A site that mixes exposed hydrocarbon with charged side chains poses a double problem: a binder has to cover the nonpolar surface without leaving polar groups cut off from both water and partners. The target here, a transglutaminase-like domain-containing protein from Morganellaceae, presented such a site, mostly on helices, to a nanobody. All structures and outcomes were computed, so the comparisons reflect predictions and no measured affinities.

Target sequence: MVEIARKARFILDGLLARCEVTSTKGTCLYASLMLATMLNRGGYPTRIRGGDGDTDGGLFTSSSRHGHYWCEATADNTDFVVDLTADQFGFDAVIIKQANATDWPRYVPGCQDTVDLHVSLKLES

Starting nanobody: QLQLVESGGGLVQAGGSMRLSCAASRNIFFAIMGWHRQAPGKQRELVAKILFDLTNYADSVKGRFTISRDNTKNTVYLQMNSLKVEDTAVYYCAASDPLSTDTYWGQGTQVTVSS

Backbone model:
């Protein structure tokens, strides 16, 4: 899992650099799509989670809430958050932690039907 | 192998508009797609590129040209407005995927802007 996530972030960084983009801001859904593809191929059942950073989930810190997308991957019957773009909020570039972990940042899943719709629209756009 | 086919070029009067299309032979969702142009006696230059929703333009076309894509058709577009005689060139579609440093090129489409 860790090696797949690090490889995915390396690819993302390379793509953004070739497009003269210096920040992962605004890339979280695309990064999550690429990561989910790679994690599922690696044998880790994965879905995209997200929230609006307001009333329907998101990435929460001790002082702020953010709209965000991330992967939730399963290994050995345990669910993990895998996130490649939390550095836009000042955290590590690659985060892997149990989905129920209480340390910051906290990942609060929003309505999955809403997330799935956004994913479908992005794949079709 | 990725194949790219440009269309939509032709003759247009200065101040006019034209839309170029580039059809790809496979999915381009994670690809960096771009348009380049080569005028007679000049080197090929980047016009615009797109990755996801991130776009970048040459200064000479900024505000006049718009790159976009339709992932369901594996197609990239270049909308060219307020065309100038200096925009006369062969326009090439280009693609690079996330795992390759190689660039795939189309055969090009001629755009001629007359005064």
């Amino acid at each position: 899992m860790v090696e797949i996530a690090r490889k995915a972030r390396f690819i993302l960084d390379g793509l953004l650099a070739r497009c003269e983009v210096t920040s992962t801001k605004g890339t979280c859904l695309y990064a999550s799509l690429m990561l989910a593809t790679m994690l599922n191929r690696g044998g880790y059942p994965t879905r995209i989670r997200g929230g609006d950073g307001d009333t329907d989930g998101g990435l929460f810190t001790s002082s702020s809430r953010h709209g965000h997308y991330w992967c939730e991957a399963t290994a050995d019957n345990t669910d993990f958050v895998v996130d490649l773009t939390a550095d836009q909020f000042g955290f590590d570039a690659v985060i892997i932690k149990q989905a129920n972990a209480t340390d910051w940042p906290r990942y609060v899943p929003g309505c999955q039907d809403t997330v799935d719709l956004h994913v479908s629209l992005k794949l079709e756009s | 192998q990725l194949q790219l086919v440009e269309s939509g070029g032709g003759l247009v009067q200065a101040g006019g508009s034209m839309r170029l299309s580039c059809a790809a032979s496979r999915n381009i969702f994670f690809a960096i797609m771009g348009w380049h142009r080569q005028a007679p006696g000049k080197q090929r230059e980047l016009v615009a590129k797109i990755l996801f929703d991130l776009t970048n333009y040459a200064d000479s076309v900024k505000g006049r040209f718009t790159i976009s894509r339709d992932n369901t058709k594996n197609t990239v577009y270049l909308q060219m407005n307020s065309l100038k005689v200096e925009d006369t060139a062969v326009y090439y579609c280009a693609a690079s995927d996330p795992l390759s440093t190689d660039t795939y090129w189309g055969q090009g489409t001629q755009v001629t802007v007359s005064s």

Numbering is sequential along each chain and follows no antibody scheme. In the starting model, CDR1 lay against the target's helices, CDR2 reached target Tyr30 and the loop at Glu20 and Val21, and CDR3 met target Ile11, Leu15 and Arg18. Each step altered the running best nanobody and was compared with it.

In step 1, threonine in place of Ile32 in CDR1 was predicted to destabilize the complex severely. Isoleucine had rested against target Leu15, Arg18 and Cys19, whereas the variant could not be placed reliably. A smaller, polar side chain probably suited this largely nonpolar patch poorly.

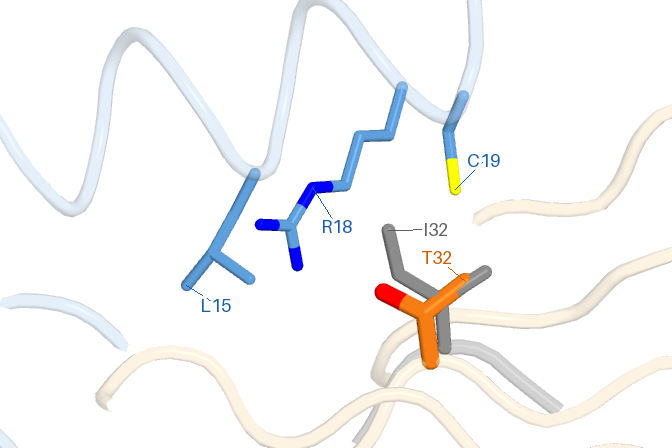
Threonine (orange, new) in place of Ile32 (gray, old), with target Leu15, Arg18 and Cys19 in blue. In every panel, a dashed line is a polar contact in that particular model; only those that persist from model to model count as bonds in the text.

Tyrosine in place of Phe30 in CDR1, step 2, was predicted to diminish binding. Phenylalanine had covered target Leu33 and Met34; tyrosine kept the Met34 contact but met Leu33 through a hydrogen bond to its backbone. Binder Ser96 also lost its hydrogen bond to target Arg18, and the new bond apparently did not repay these losses.

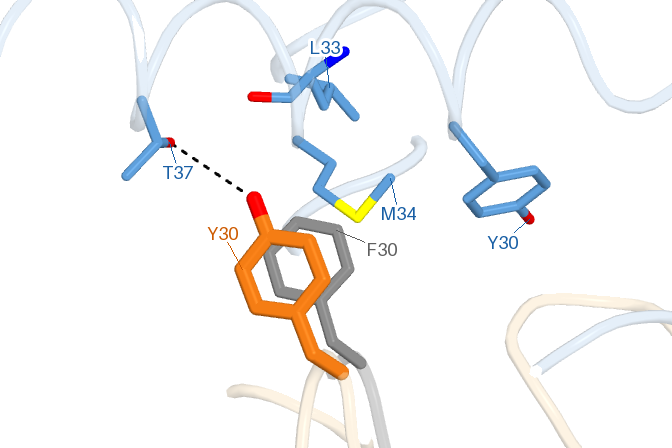
Tyrosine in place of binder Phe30, with target Tyr30, Leu33, Met34 and Thr37.

Predicted affinity decreased in step 3, with tyrosine in place of Phe29 in CDR1. The original ring touched target Tyr30, Leu33, Lys122 and Leu123, but tyrosine retained only Leu123, and binder Asp53 lost its hydrogen bond to target Tyr30. The added hydroxyl may have been hard to accommodate between these helices.

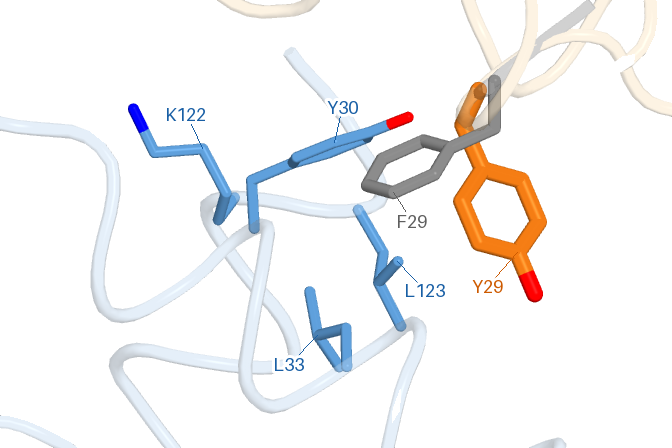
Tyrosine in place of Phe29, with target Tyr30, Leu33, Lys122 and Leu123.

Step 4, glutamate in place of Asp53 in CDR2, left predicted affinity about the same. Both acids lay against target Tyr30, hydrogen-bonded to it and formed a salt bridge with target Lys122, although binder Asn56 lost its hydrogen bond to target Glu20. The starting design remained the running best.

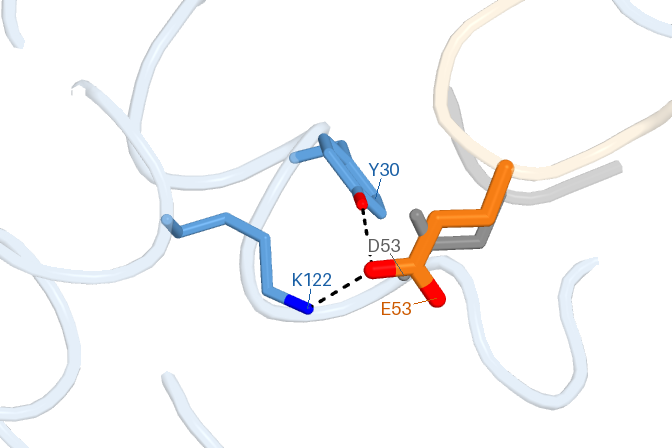
Glutamate in place of Asp53, with target Tyr30 and Lys122.

With isoleucine in place of Leu54 in CDR2, the step 5 variant was predicted to bind far more tightly and became the running best. Both isomers touched target Val21, so the contacts did not explain the gain. Branching nearer the backbone may have improved the fit or steadied the loop.

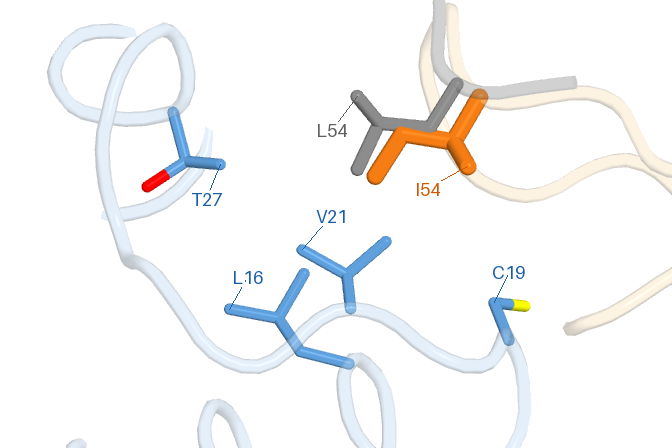
Isoleucine in place of Leu54, with target Leu16, Cys19, Val21 and Thr27.

Step 6 combined isoleucine in place of Phe52 with phenylalanine in place of Asp53, and predicted affinity decreased sharply. Position 52 still touched target Tyr30, but position 53 traded its interactions with target Tyr30 and Lys122 for contact with Gly26. Binder Phe30 and Leu51 gained contacts with that tyrosine, while binder Leu99 left target Ile11. Losing the acid's polar bonds plausibly contributed, though neither substitution was tested alone.

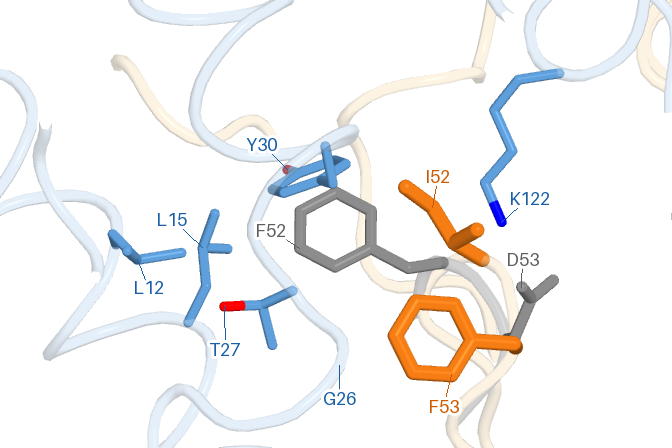
Isoleucine in place of Phe52 and phenylalanine in place of Asp53, with target residues including Gly26, Tyr30 and Lys122.

Isoleucine in place of Asp53, step 7, was predicted to destabilize the complex. It preserved packing against target Tyr30 but could form neither the hydrogen bond nor the salt bridge to target Lys122. Together with the tolerance of glutamate, this suggested that the carboxylate mattered more than side-chain length.

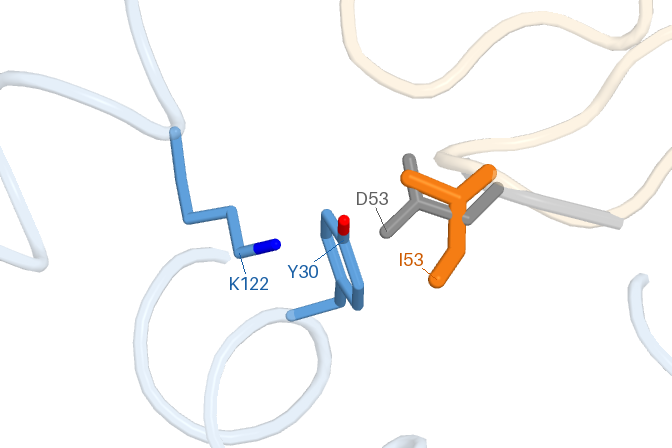
Isoleucine in place of Asp53, with target Tyr30 and Lys122.

In step 8, threonine in place of Ile32, now alongside binder Ile54, was predicted to diminish binding greatly. Again no dependable arrangement of the complex emerged, so the CDR2 change apparently could not compensate for removing isoleucine from target Leu15, Arg18 and Cys19.

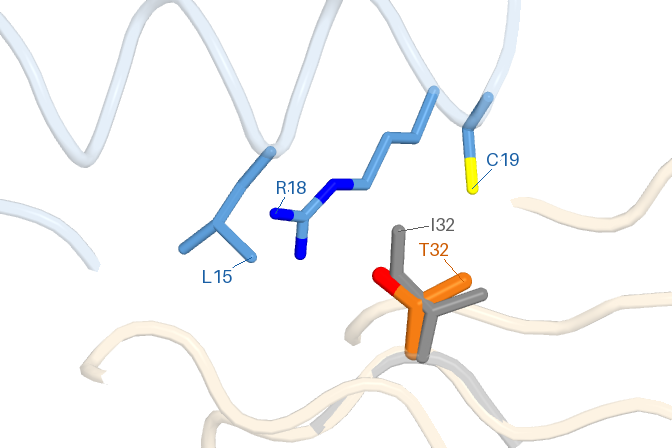
Threonine in place of Ile32, with target Leu15, Arg18 and Cys19.

Lysine in place of Asn56 in CDR2 was predicted to boost binding in step 9 and was carried forward. In the running best, asparagine had only grazed target Cys19 and Glu20; lysine brushed these and Val21. Elsewhere, binder Lys49 gained a salt bridge with target Glu20, and binder Phe52 reached target Leu12. The benefit may therefore have been indirect, perhaps helped by extra positive charge near the glutamate.

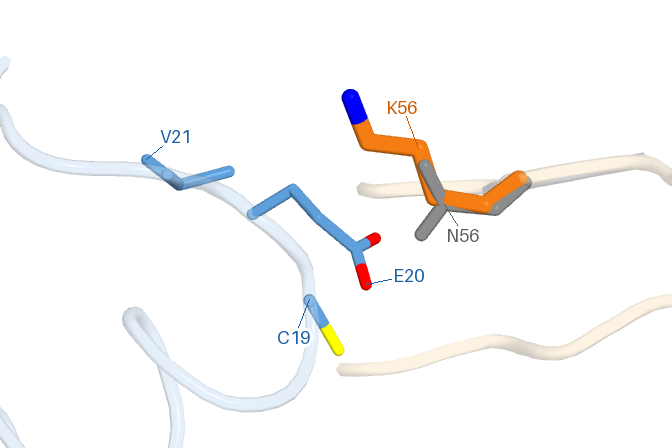
Lysine in place of Asn56, with target Cys19, Glu20 and Val21.

Step 10 returned to glutamate in place of Asp53, with essentially no change in predicted binding. The longer acid again reproduced the interactions with target Tyr30 and Lys122, and aspartate was retained.

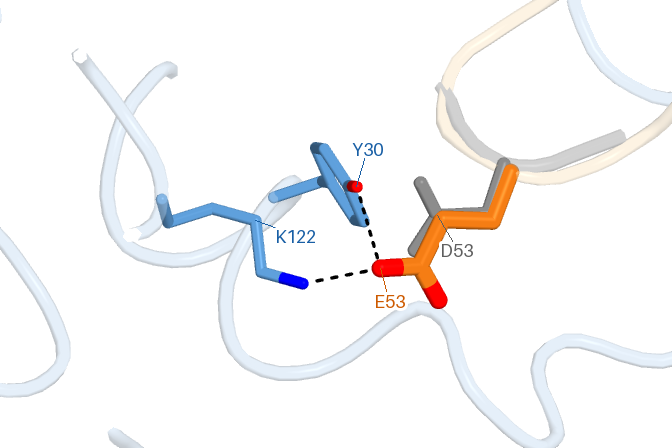
Glutamate in place of Asp53, beside target Tyr30 and Lys122.

The step 11 variant, with tyrosine in place of Phe29, was predicted to bind more weakly. This time the ring kept all its target partners, but framework Asn71 of the binder lost a backbone hydrogen bond with target Ser125. Tyrosine thus fared worse in both backgrounds with different contact losses, consistent with a cost of burying its hydroxyl.

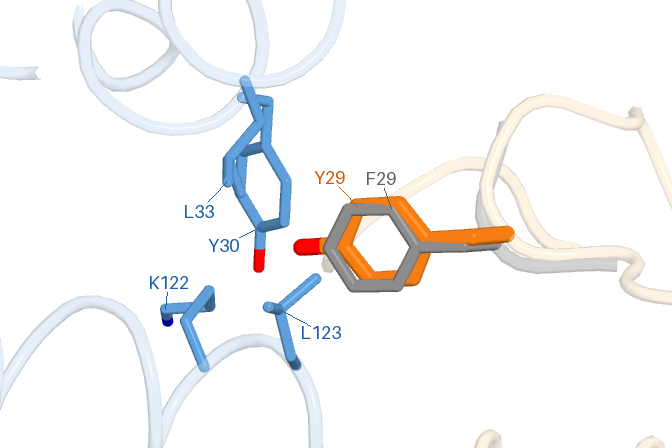
Tyrosine in place of Phe29, among target Tyr30, Leu33, Lys122 and Leu123.

Predicted affinity held steady in step 12, with glutamate in place of Thr103 in CDR3. Neither residue made lasting contact with the target, which probably explained the indifference, and the substitution was not kept.

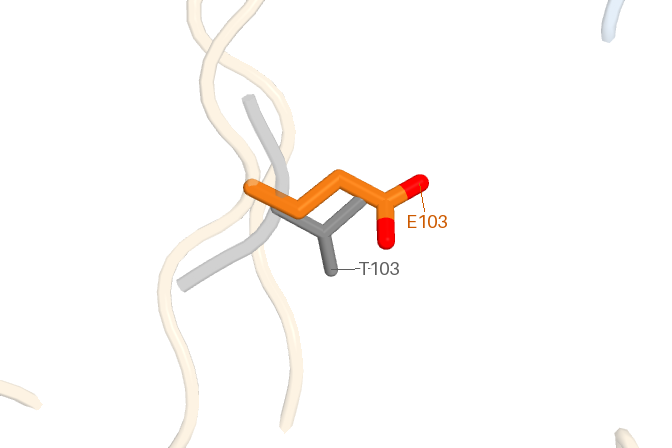
Glutamate in place of Thr103, with no target residue near enough to be drawn.

Histidine in place of Lys56 and glutamine in place of Ser96, paired in step 13, were predicted to destabilize the complex strongly. Histidine only skimmed target Glu20, and the salt bridge from binder Lys49 to that residue disappeared. In CDR3, glutamine, like serine in the running best, scarcely reached target Arg18. Weaker charge pairing was a possible cause, but the two effects could not be separated.

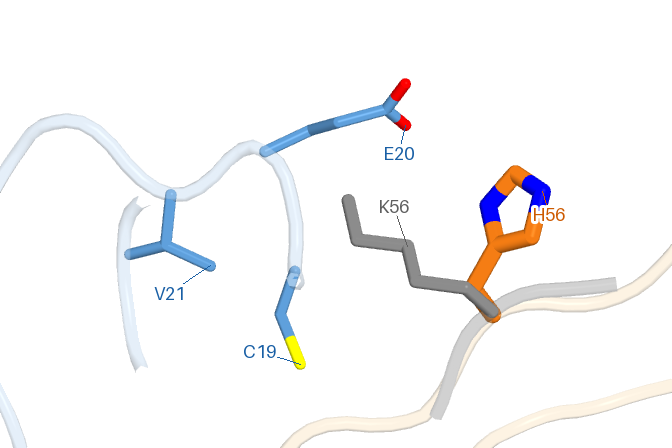
Histidine in place of Lys56, with target Cys19, Glu20 and Val21.

In step 14, a nanobody with tryptophan in place of Phe30 was predicted to bind worse. The larger ring added target Tyr30 to its contacts with Leu33 and Met34, and the backbone of binder Asp97 bonded to target Arg18. However, binder Leu51 and Phe52 lost contact with target Leu16 and Leu12, respectively, suggesting that the bulk disturbed CDR2.

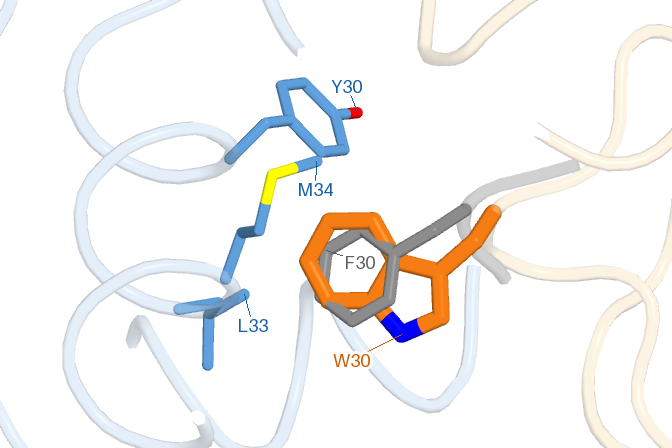
Tryptophan in place of binder Phe30, with target Tyr30, Leu33 and Met34.

Phenylalanine in place of Pro98 in CDR3, step 15, made little difference to predicted binding and was not adopted. The ring kept proline's contact with target Leu15 and added Ile11, which binder Leu99 gave up. One nonpolar contact seemed simply to replace another.

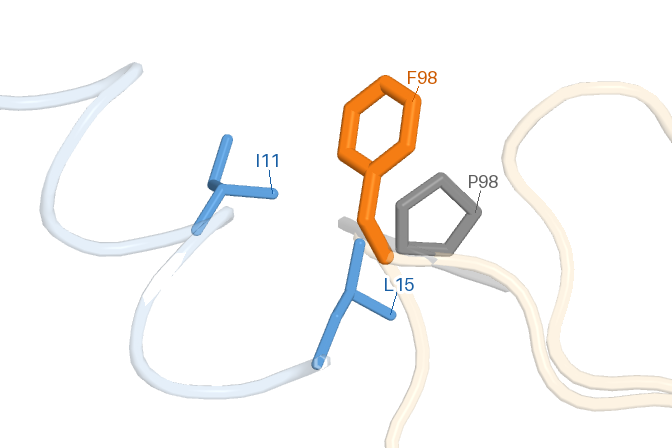
Phenylalanine in place of Pro98, with target Ile11 and Leu15.

Step 16, asparagine in place of Ser96 together with glycine in place of Ser100, was predicted to stabilize the complex, and both entered the running best. Asn96 hydrogen-bonded to target Arg18, as did the backbones of binder Asp97 and Pro98, although the proline left target Leu15. Position 100 stayed at the fringe of the arginine. Glycine may have let CDR3 curl around the guanidinium group, but neither substitution could be credited alone.

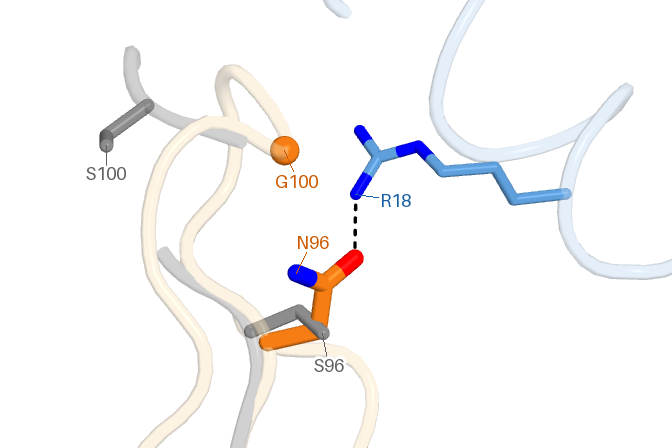
Asparagine in place of Ser96 and glycine in place of Ser100, with target Arg18.

On this background, phenylalanine in place of Pro98 was predicted to diminish binding in step 17. The ring again covered target Ile11 and Leu15 as binder Leu99 lost its contact, but now the hydrogen bonds from binder positions 96, 97 and 98 to target Arg18 also vanished. A previously neutral substitution had become costly, probably because the loop now had a polar network to lose.

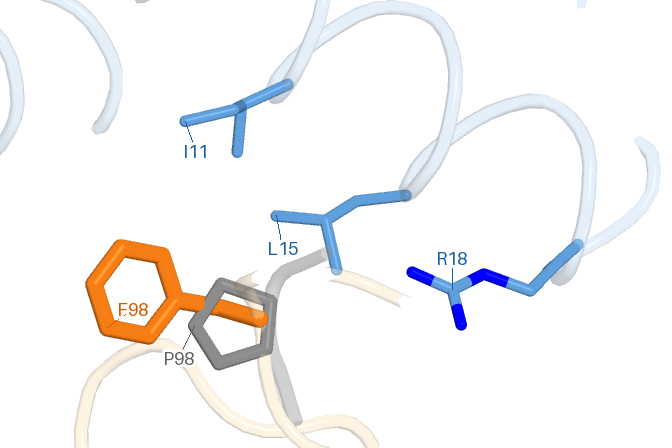
Phenylalanine in place of Pro98, with target Ile11, Leu15 and Arg18.

The best design overall came from step 16 and carried Ile54, Lys56, Asn96 and Gly100. It was predicted to bind far more tightly than the start, with a confidently modelled interface.

Final nanobody: QLQLVESGGGLVQAGGSMRLSCAASRNIFFAIMGWHRQAPGKQRELVAKILFDITKYADSVKGRFTISRDNTKNTVYLQMNSLKVEDTAVYYCAANDPLGTDTYWGQGTQVTVSS

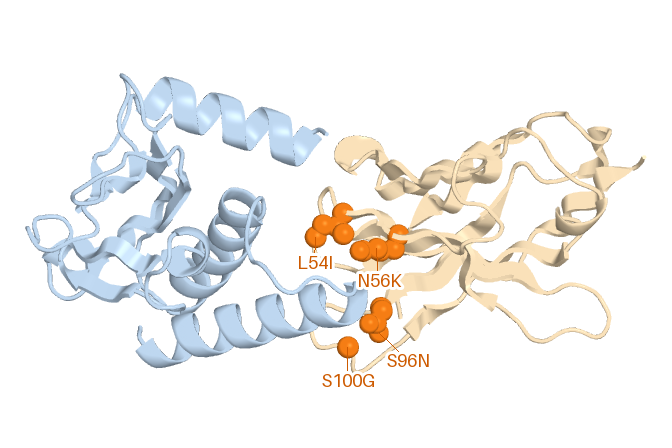
The whole final complex, with the target pale blue, the binder pale orange and side chains that differ from the start as orange spheres.

The predictions favored a nonpolar CDR1: Phe29 against target Tyr30, Leu33, Lys122 and Leu123, Phe30 over target Leu33 and Met34, and Ile32 on target Leu15, Arg18 and Cys19. In CDR2 they favored either acid at position 53 for target Tyr30 and Lys122, isoleucine at 54 beside target Val21, and lysine at 56 near target Glu20, which paired with binder Lys49. In CDR3 they favored Asn96 with Gly100 and a retained Pro98, offering hydrogen bonds to target Arg18. They disfavored hydroxyl groups at the nonpolar CDR1 positions, tryptophan at binder position 30, a hydrophobic residue at 53, and packing gained at the expense of the bonds to the target's arginine.